Student: The target is a phage tail assembly protein from Bradyrhizobium, and its site combines helix, strand and loop residues.

Target sequence: MTKRVENVSEENKPETLAPYPLLKPIKSYGDEVRSILMRKPNGSDLLAIGNPVIFSPHIDPPRLEHDLSKVLQMVARISTPSIPSTSLAELDPQDIVGLAWHISPFFTPAR

Starting nanobody: QVQLQESGGGLVQAGGSLRLSCAASGGWLIAYNMAWFRQAPGKAREFAAGIGPAGGPTDYEDSVKGRFTISRDNAKNTMYLQMNSLKPEDTAVYYCAAYTRGYGYITRDEETIDYWGKGTQVTVSS

Here is the predicted structure of the unmutated complex.
Amino acid sequence: MTKRVENVSEENKPETLAPYPLLKPIKSYGDEVRSILMRKPNGSDLLAIGNPVIFSPHIDPPRLEHDLSKVLQMVARISTPSIPSTSLAELDPQDIVGLAWHISPFFTPAR
Amino acid sequence: QVQLQESGGGLVQAGGSLRLSCAASGGWLIAYNMAWFRQAPGKAREFAAGIGPAGGPTDYEDSVKGRFTISRDNAKNTMYLQMNSLKPEDTAVYYCAAYTRGYGYITRDEETIDYWGKGTQVTVSS
Repeated sequence: MTKRVENVSEENKPETLAPYPLLKPIKSYGDEVRSILMRKPNGSDLLAIGNPVIFSPHIDPPRLEHDLSKVLQMVARISTPSIPSTSLAELDPQDIVGLAWHISPFFTPAR
Repeated sequence: QVQLQESGGGLVQAGGSLRLSCAASGGWLIAYNMAWFRQAPGKAREFAAGIGPAGGPTDYEDSVKGRFTISRDNAKNTMYLQMNSLKPEDTAVYYCAAYTRGYGYITRDEETIDYWGKGTQVTVSS
């Protein structure tokens, strides 16, 4: 055992969002997926995928919309374990919309 | 991230009205499901009302239905609770709450809440 393995592992663990329960399970690599666990996204994720959120805070009323293709690409990138985009394309549409809203706070500008 | 601050609590006679506000900083409320929870003296904190983002569905605890109205003004980054026909049993500390789990997925479970305000006291005298 290396020194501080326990502490280093805990300190270096990527922060995760609460598991997102699916309305309808999907399959990924032959396994049934009933919830999606995601890490918190970072700047490299945004640069790689682009912003899945289209936020217009200065119109009346304010509007928040989604690029759903980028939502799924982002979920594929940050899901742990990774869920490929082809599997995510099988999601119930209500689950896709729910995931879009679930990740939205990370992709709006600081206020 | 988002920081929540309640206001509008106070002392009111039974039958009266109060309007609570929850202002946010550090984030945009439009991206969140929002809720009010309350904690009466000696009791657990319990759900009172919830509202989804972008004017999505609302939900109310049975004891407040018809008397309380939850609303949000995303332009002002603020959520409200209009409380009418107040009763002494409505006496509690009221907490603003925010969470992201699913569009229109109103939770009554406080363990689902991601961010809490500090609370505002509402006291209803008989």

How do they meet?

Tutor: The binder's CDR1 lies against target F55, P57, P62 to L64, P105 and R111, while CDR2 and CDR3 reach the helix bearing target W101 and H102. Numbering is sequential along each chain, not an antibody scheme. None of these binders has been made or assayed, so structures and outcomes alike are predictions.

Student: What does W28R in CDR1 do?

Tutor: W28 rests against target F55, P57 and R111 and hydrogen-bonds to the P109 backbone. With arginine, predicted affinity is far lower. No reliable pose emerges, but a flexible cation probably replaces a broad ring poorly on this largely nonpolar patch.

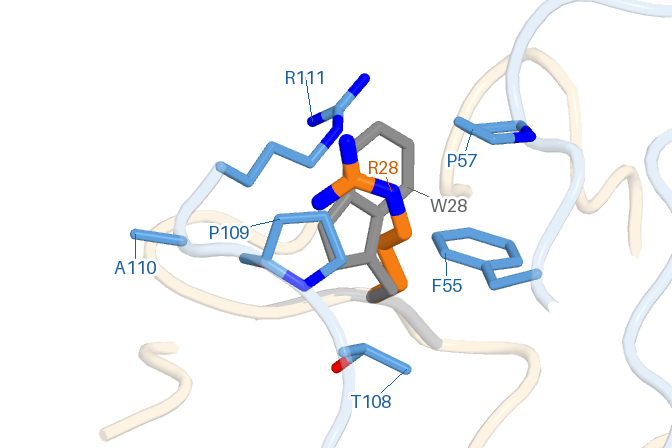
W28R is overlaid on the earlier pose, with the old side chain gray, the new one orange and target residues, including F55, P57 and R111, blue. In every panel, a dashed line is a polar contact in that particular model; some don't hold up in repeat predictions, and the text doesn't count them.

Student: And Y32V with P53V?

Tutor: Y32 in CDR1 touches target P105, and P53 in CDR2 touches target W101. Predicted affinity is much lower, and the binder cannot be placed with confidence. Both original contacts pair an aromatic ring with proline, but this trial cannot apportion the loss.

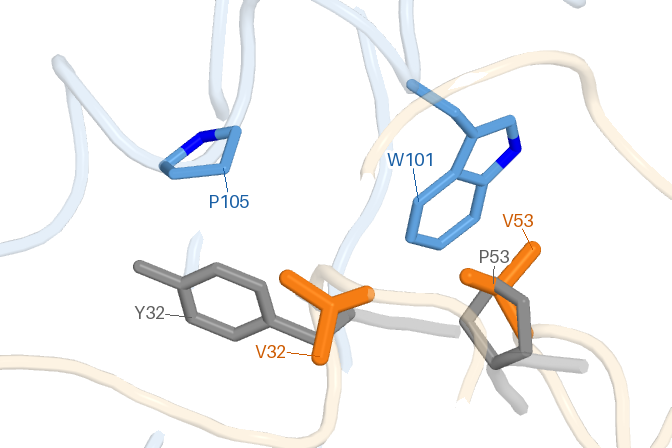
Y32V and P53V appear with target W101 and P105.

Student: What about W28M?

Tutor: This removes the indole from target F55, P57, P109 and R111, and predicted affinity is far lower. Methionine reaches target F55, T108, P109 and R111, and binder G27 gains a backbone hydrogen bond with target A110. However, the P57 contact and P109 bond disappear, and binder N77 leaves target R111. Hydrophobicity alone seems insufficient.

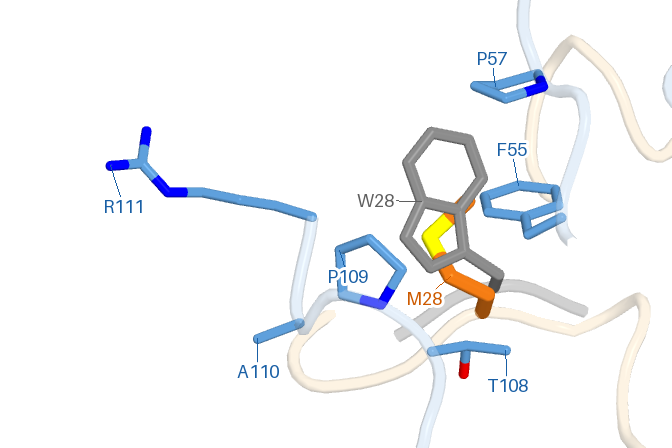
W28M is shown near target F55, P57, P109 and R111.

Student: Suppose W28S comes with Y32L?

Tutor: These replace the rings facing target F55 and P105, respectively. The pair gives far lower predicted affinity and no dependable pose. Serine is presumably too small to cover tryptophan's patch, though neither change is isolated.

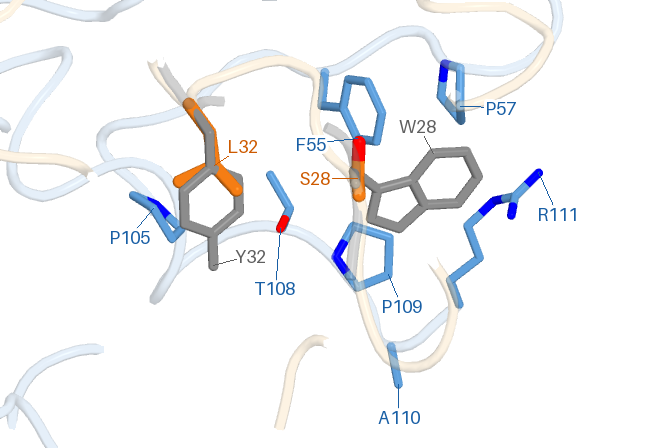
W28S and Y32L are overlaid on the earlier pose beside target F55, P57, P105 and R111.

Student: How does T112Y in CDR3 fare?

Tutor: T112 has no consistent contact with the target. Predicted affinity is higher, making this the incumbent, the design that subsequent changes build on. Tyrosine meets target P21, and the pose shifts: binder R101 now touches target A18 and Y20 and hydrogen-bonds to the P19 backbone, while binder Y103 leaves target W101. Setting a ring against proline plausibly helps draw CDR3 onto this loop.

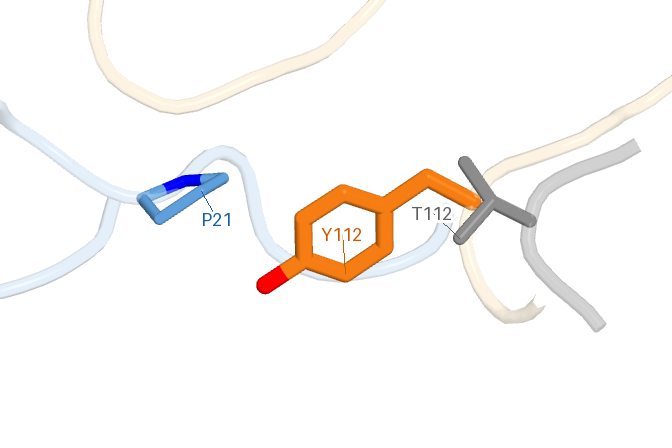
T112Y is drawn with target P21.

Student: What happens with G102S and Y103P?

Tutor: In CDR3, G102 grazes target Y20 and P21, and Y103 now leans on P21. The pair has higher predicted affinity and joins T112Y in the incumbent. S102 makes a backbone hydrogen bond to target Y20, while P103 keeps the P21 contact. Losing glycine and gaining proline may stiffen the loop in a useful shape, but neither earns separate credit.

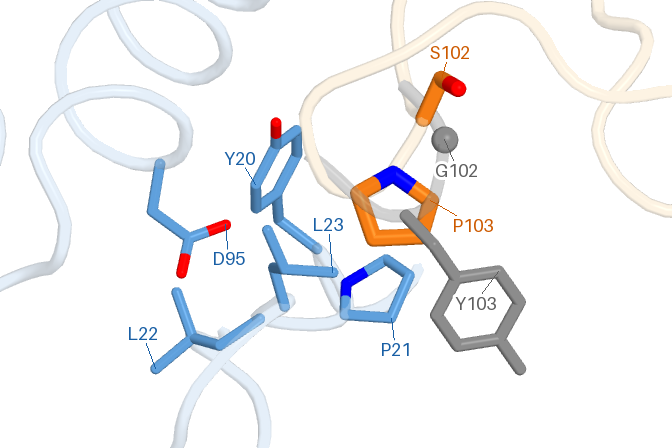
G102S and Y103P appear with target Y20, P21, L23 and D95.

Student: And W28R together with R101G?

Tutor: W28 still covers the target's F55 patch, and R101 in CDR3 spans target A18 to P21 and H102. Predicted affinity ends up far lower. R28 touches target F55, T108 and R111 but misses P57 and the P109 bond, while G101 hardly reaches the surface. Binder N77 loses its contact and S102 its hydrogen bond, so both ends of the interface probably suffer.

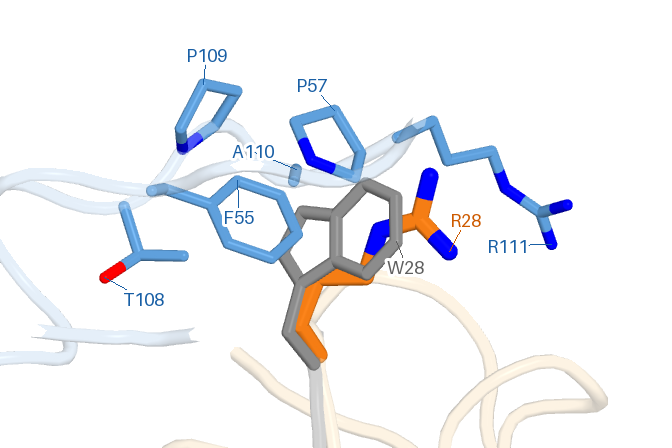
W28R is shown beside target F55, P57, T108 and R111.

Student: What does R101G do alone?

Tutor: Besides lying along the target loop and H102, the arginine bonds to the target's P19 backbone. Without it, predicted affinity is lower, though less severely than with the pair. Glycine only brushes the target, the pose moves, and binder S102 loses its bond to target Y20. A new contact between binder N74 and target P62 apparently cannot replace a side chain bridging loop and helix.

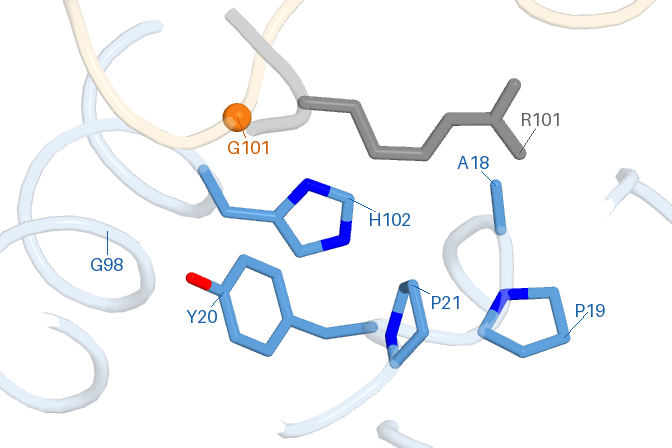
R101G is drawn with target A18 to P21 and H102.

Student: How about G27F with P53V?

Tutor: G27 in CDR1 skims target R111, and P53 sits against target W101. Predicted affinity is essentially unchanged, so neither is kept. Phenylalanine also just skims R111, and valine preserves the W101 contact. That tolerance suggests, without proving, that Y32V caused the earlier loss when paired with P53V.

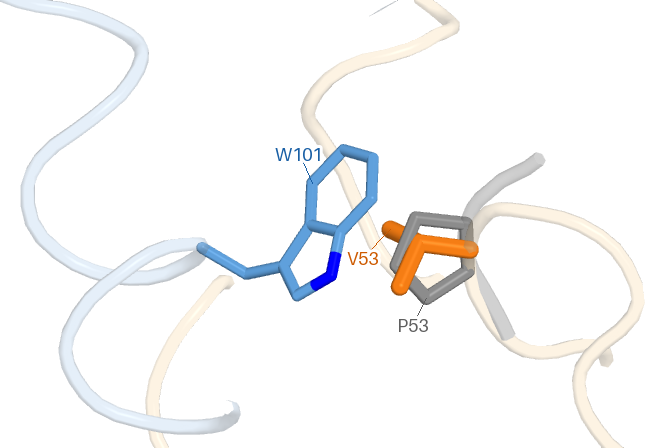
P53V appears beside target W101.

Student: What if W28R alone goes into this incumbent?

Tutor: The tryptophan holds its original contacts with target F55, P57, P109 and R111. Far lower predicted affinity follows. Arginine touches target F55, T108, A110 and R111 and bonds to the P109 and R111 backbones, and binder A31 gains target S104. Yet target P57 is uncovered, and binder N77 leaves R111. Hydrogen bonds seem a poor substitute for the ring, and the charge on target R111 may also repel arginine.

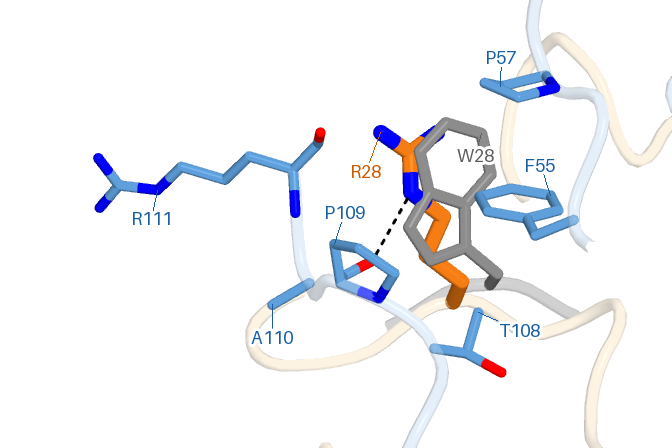
W28R is shown with target F55, P57 and T108 to R111.

Student: Does E111D matter?

Tutor: This CDR3 glutamate makes no lasting target contact. Predicted affinity stays about level, and the incumbent stands. Aspartate finds no partner either, so shortening the acid probably alters little.

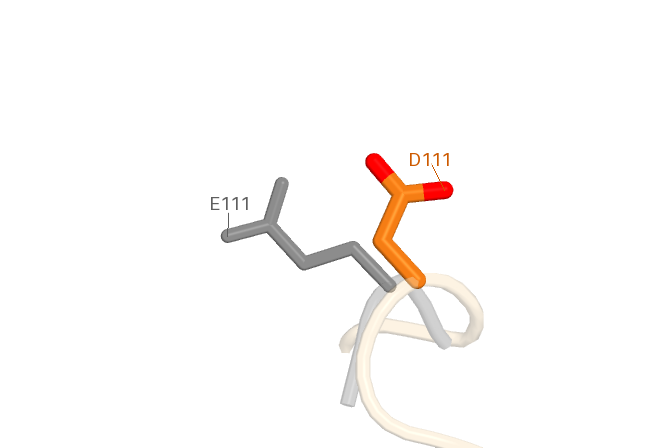
E111D is shown with no target residue near enough to draw.

Student: What comes of I30A with G104D?

Tutor: I30 in CDR1 nestles among target F55, P62, R63 and L64, while G104 in CDR3 grazes target Y20 and D95. Here predicted affinity is much lower. Alanine scarcely reaches target L64 and W101, and aspartate has no stable contact. Lost hydrophobic packing is a likely cause, though G104D may contribute.

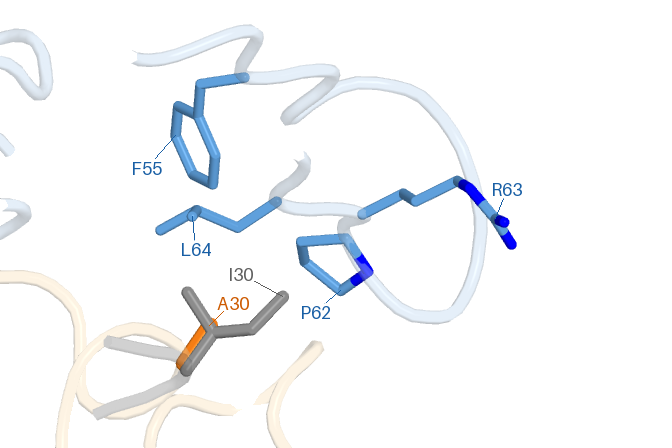
I30A appears with target F55, P62, R63 and L64.

Student: And T100H?

Tutor: T100 in CDR3 hydrogen-bonds to target H102 and lies against it and P105. Histidine leaves predicted affinity far lower. It retains both neighbors, adds target F106 and bonds with H102 through backbone atoms, so the contacts do not explain the loss. Perhaps the larger ring fits awkwardly against the helix.

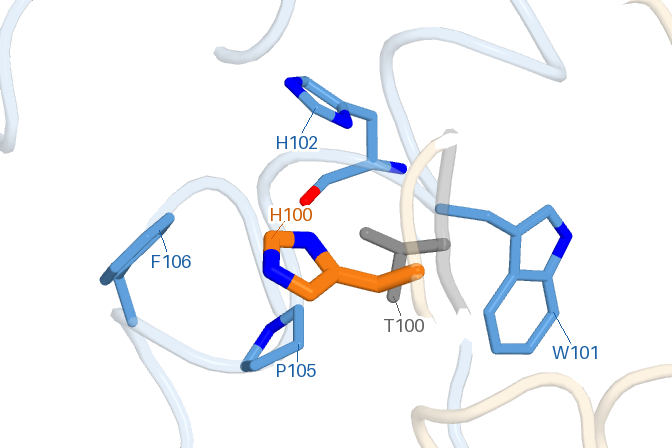
T100H is drawn with target W101, H102, P105 and F106.

Student: What about G104N?

Tutor: The glycine is only marginally in touch with target Y20 and D95. There is no appreciable difference in predicted affinity, so glycine stays. Asparagine merely brushes target L23 and Q94, suggesting a peripheral position.

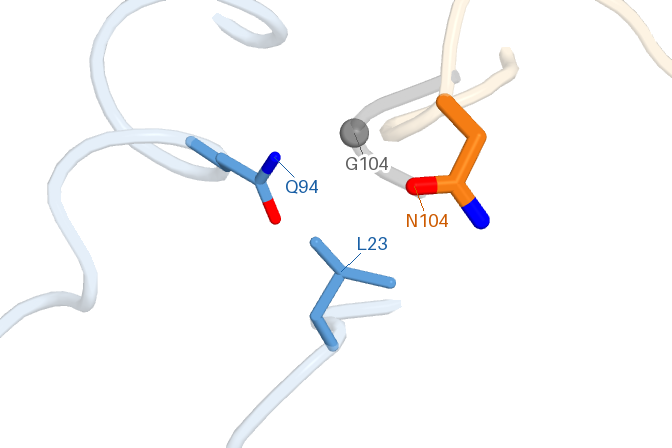
G104N appears near target L23 and Q94.

Student: How does R101H compare?

Tutor: Arginine links the target's A18 to P21 stretch with H102. Predicted affinity is lower with histidine, which keeps only the H102 contact. Like glycine, it seems too short to hold the loop.

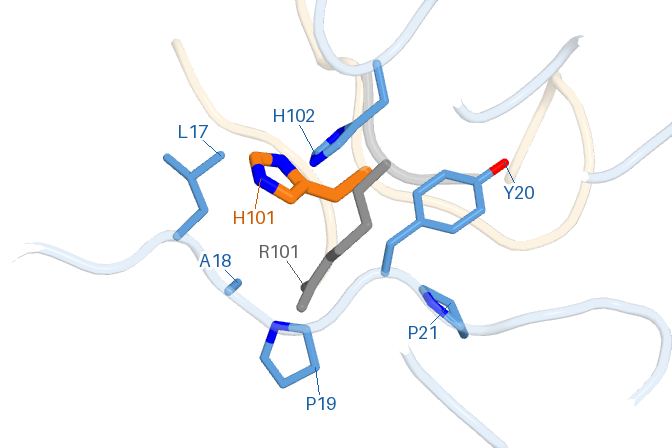
R101H is shown with target L17 to P21 and H102.

Student: What follows from A31L plus G104D?

Tutor: A31 in CDR1 touches target P105, and G104 skims target Y20 and D95. Together the changes give lower predicted affinity. Leucine adds target L64, S104 and T108, aspartate grazes target L23, and binder P103 gains L23 as well. These contacts leave the decline unexplained; crowding by leucine or a poorly accommodated acid could be responsible.

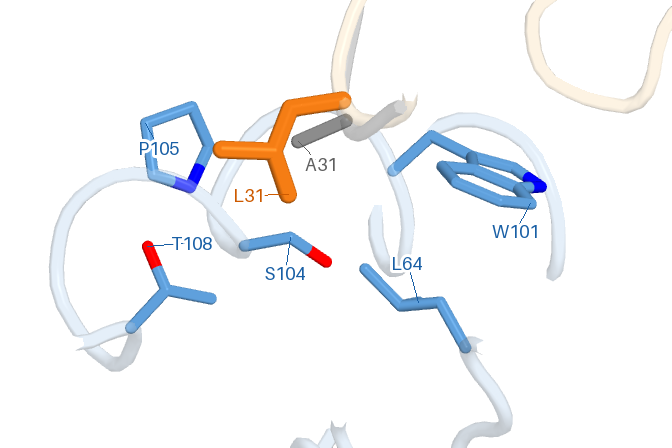
A31L is drawn among target L64, S104, P105 and T108.

Student: And A31N with R101G?

Tutor: A31 meets target P105, while R101 bridges the target loop and H102. Predicted affinity comes out lower. Asparagine keeps P105 and hydrogen-bonds to target S104 and T108. As with R101G alone, glycine makes little contact, the pose shifts, binder N74 meets target P62, and binder S102 loses its bond. The new hydrogen bonds apparently do not make up for the missing arginine.

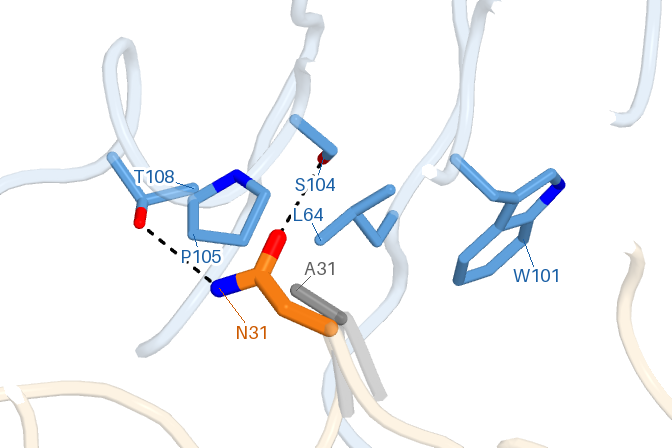
A31N appears among target L64, S104, P105 and T108.

Student: Which design is best overall?

Tutor: The incumbent carrying G102S, Y103P and T112Y. Its predicted affinity is far higher than the starting design's, and its interface is modelled with confidence.

Final sequence: QVQLQESGGGLVQAGGSLRLSCAASGGWLIAYNMAWFRQAPGKAREFAAGIGPAGGPTDYEDSVKGRFTISRDNAKNTMYLQMNSLKPEDTAVYYCAAYTRSPGYITRDEEYIDYWGKGTQVTVSS

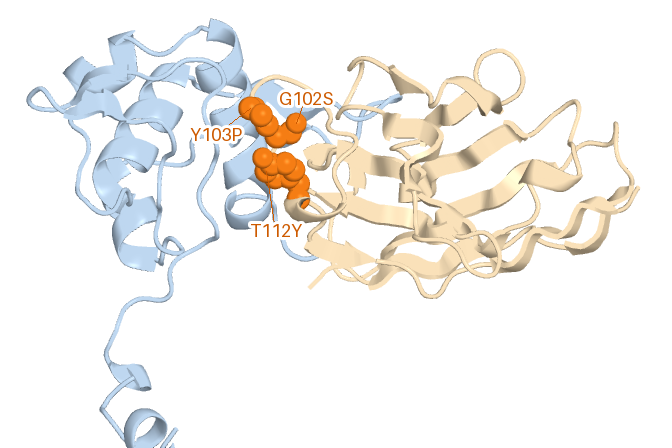
The final complex shows the target in pale blue and the binder in pale orange, with G102S, Y103P and T112Y as orange spheres.

Student: So what does this target want from a binder?

Tutor: In CDR1, the predictions favor tryptophan at 28, covering target F55 and P57 while bonding to the P109 backbone. Paired changes also suggest keeping a branched hydrophobe at 30 and an aromatic ring at 32. In CDR3, they favor compact, polar T100 against target H102 and long R101 reaching the A18 to P21 loop, supported by Y112 and the S102 and P103 pair.

Binder positions 27, 53 and 111 appear to tolerate the changes tried, as 104 does asparagine. Avoid replacing W28, shortening R101 or putting histidine at 100, and be wary of larger residues at 31 or aspartate at 104. Extra contacts alone do not ensure higher predicted affinity.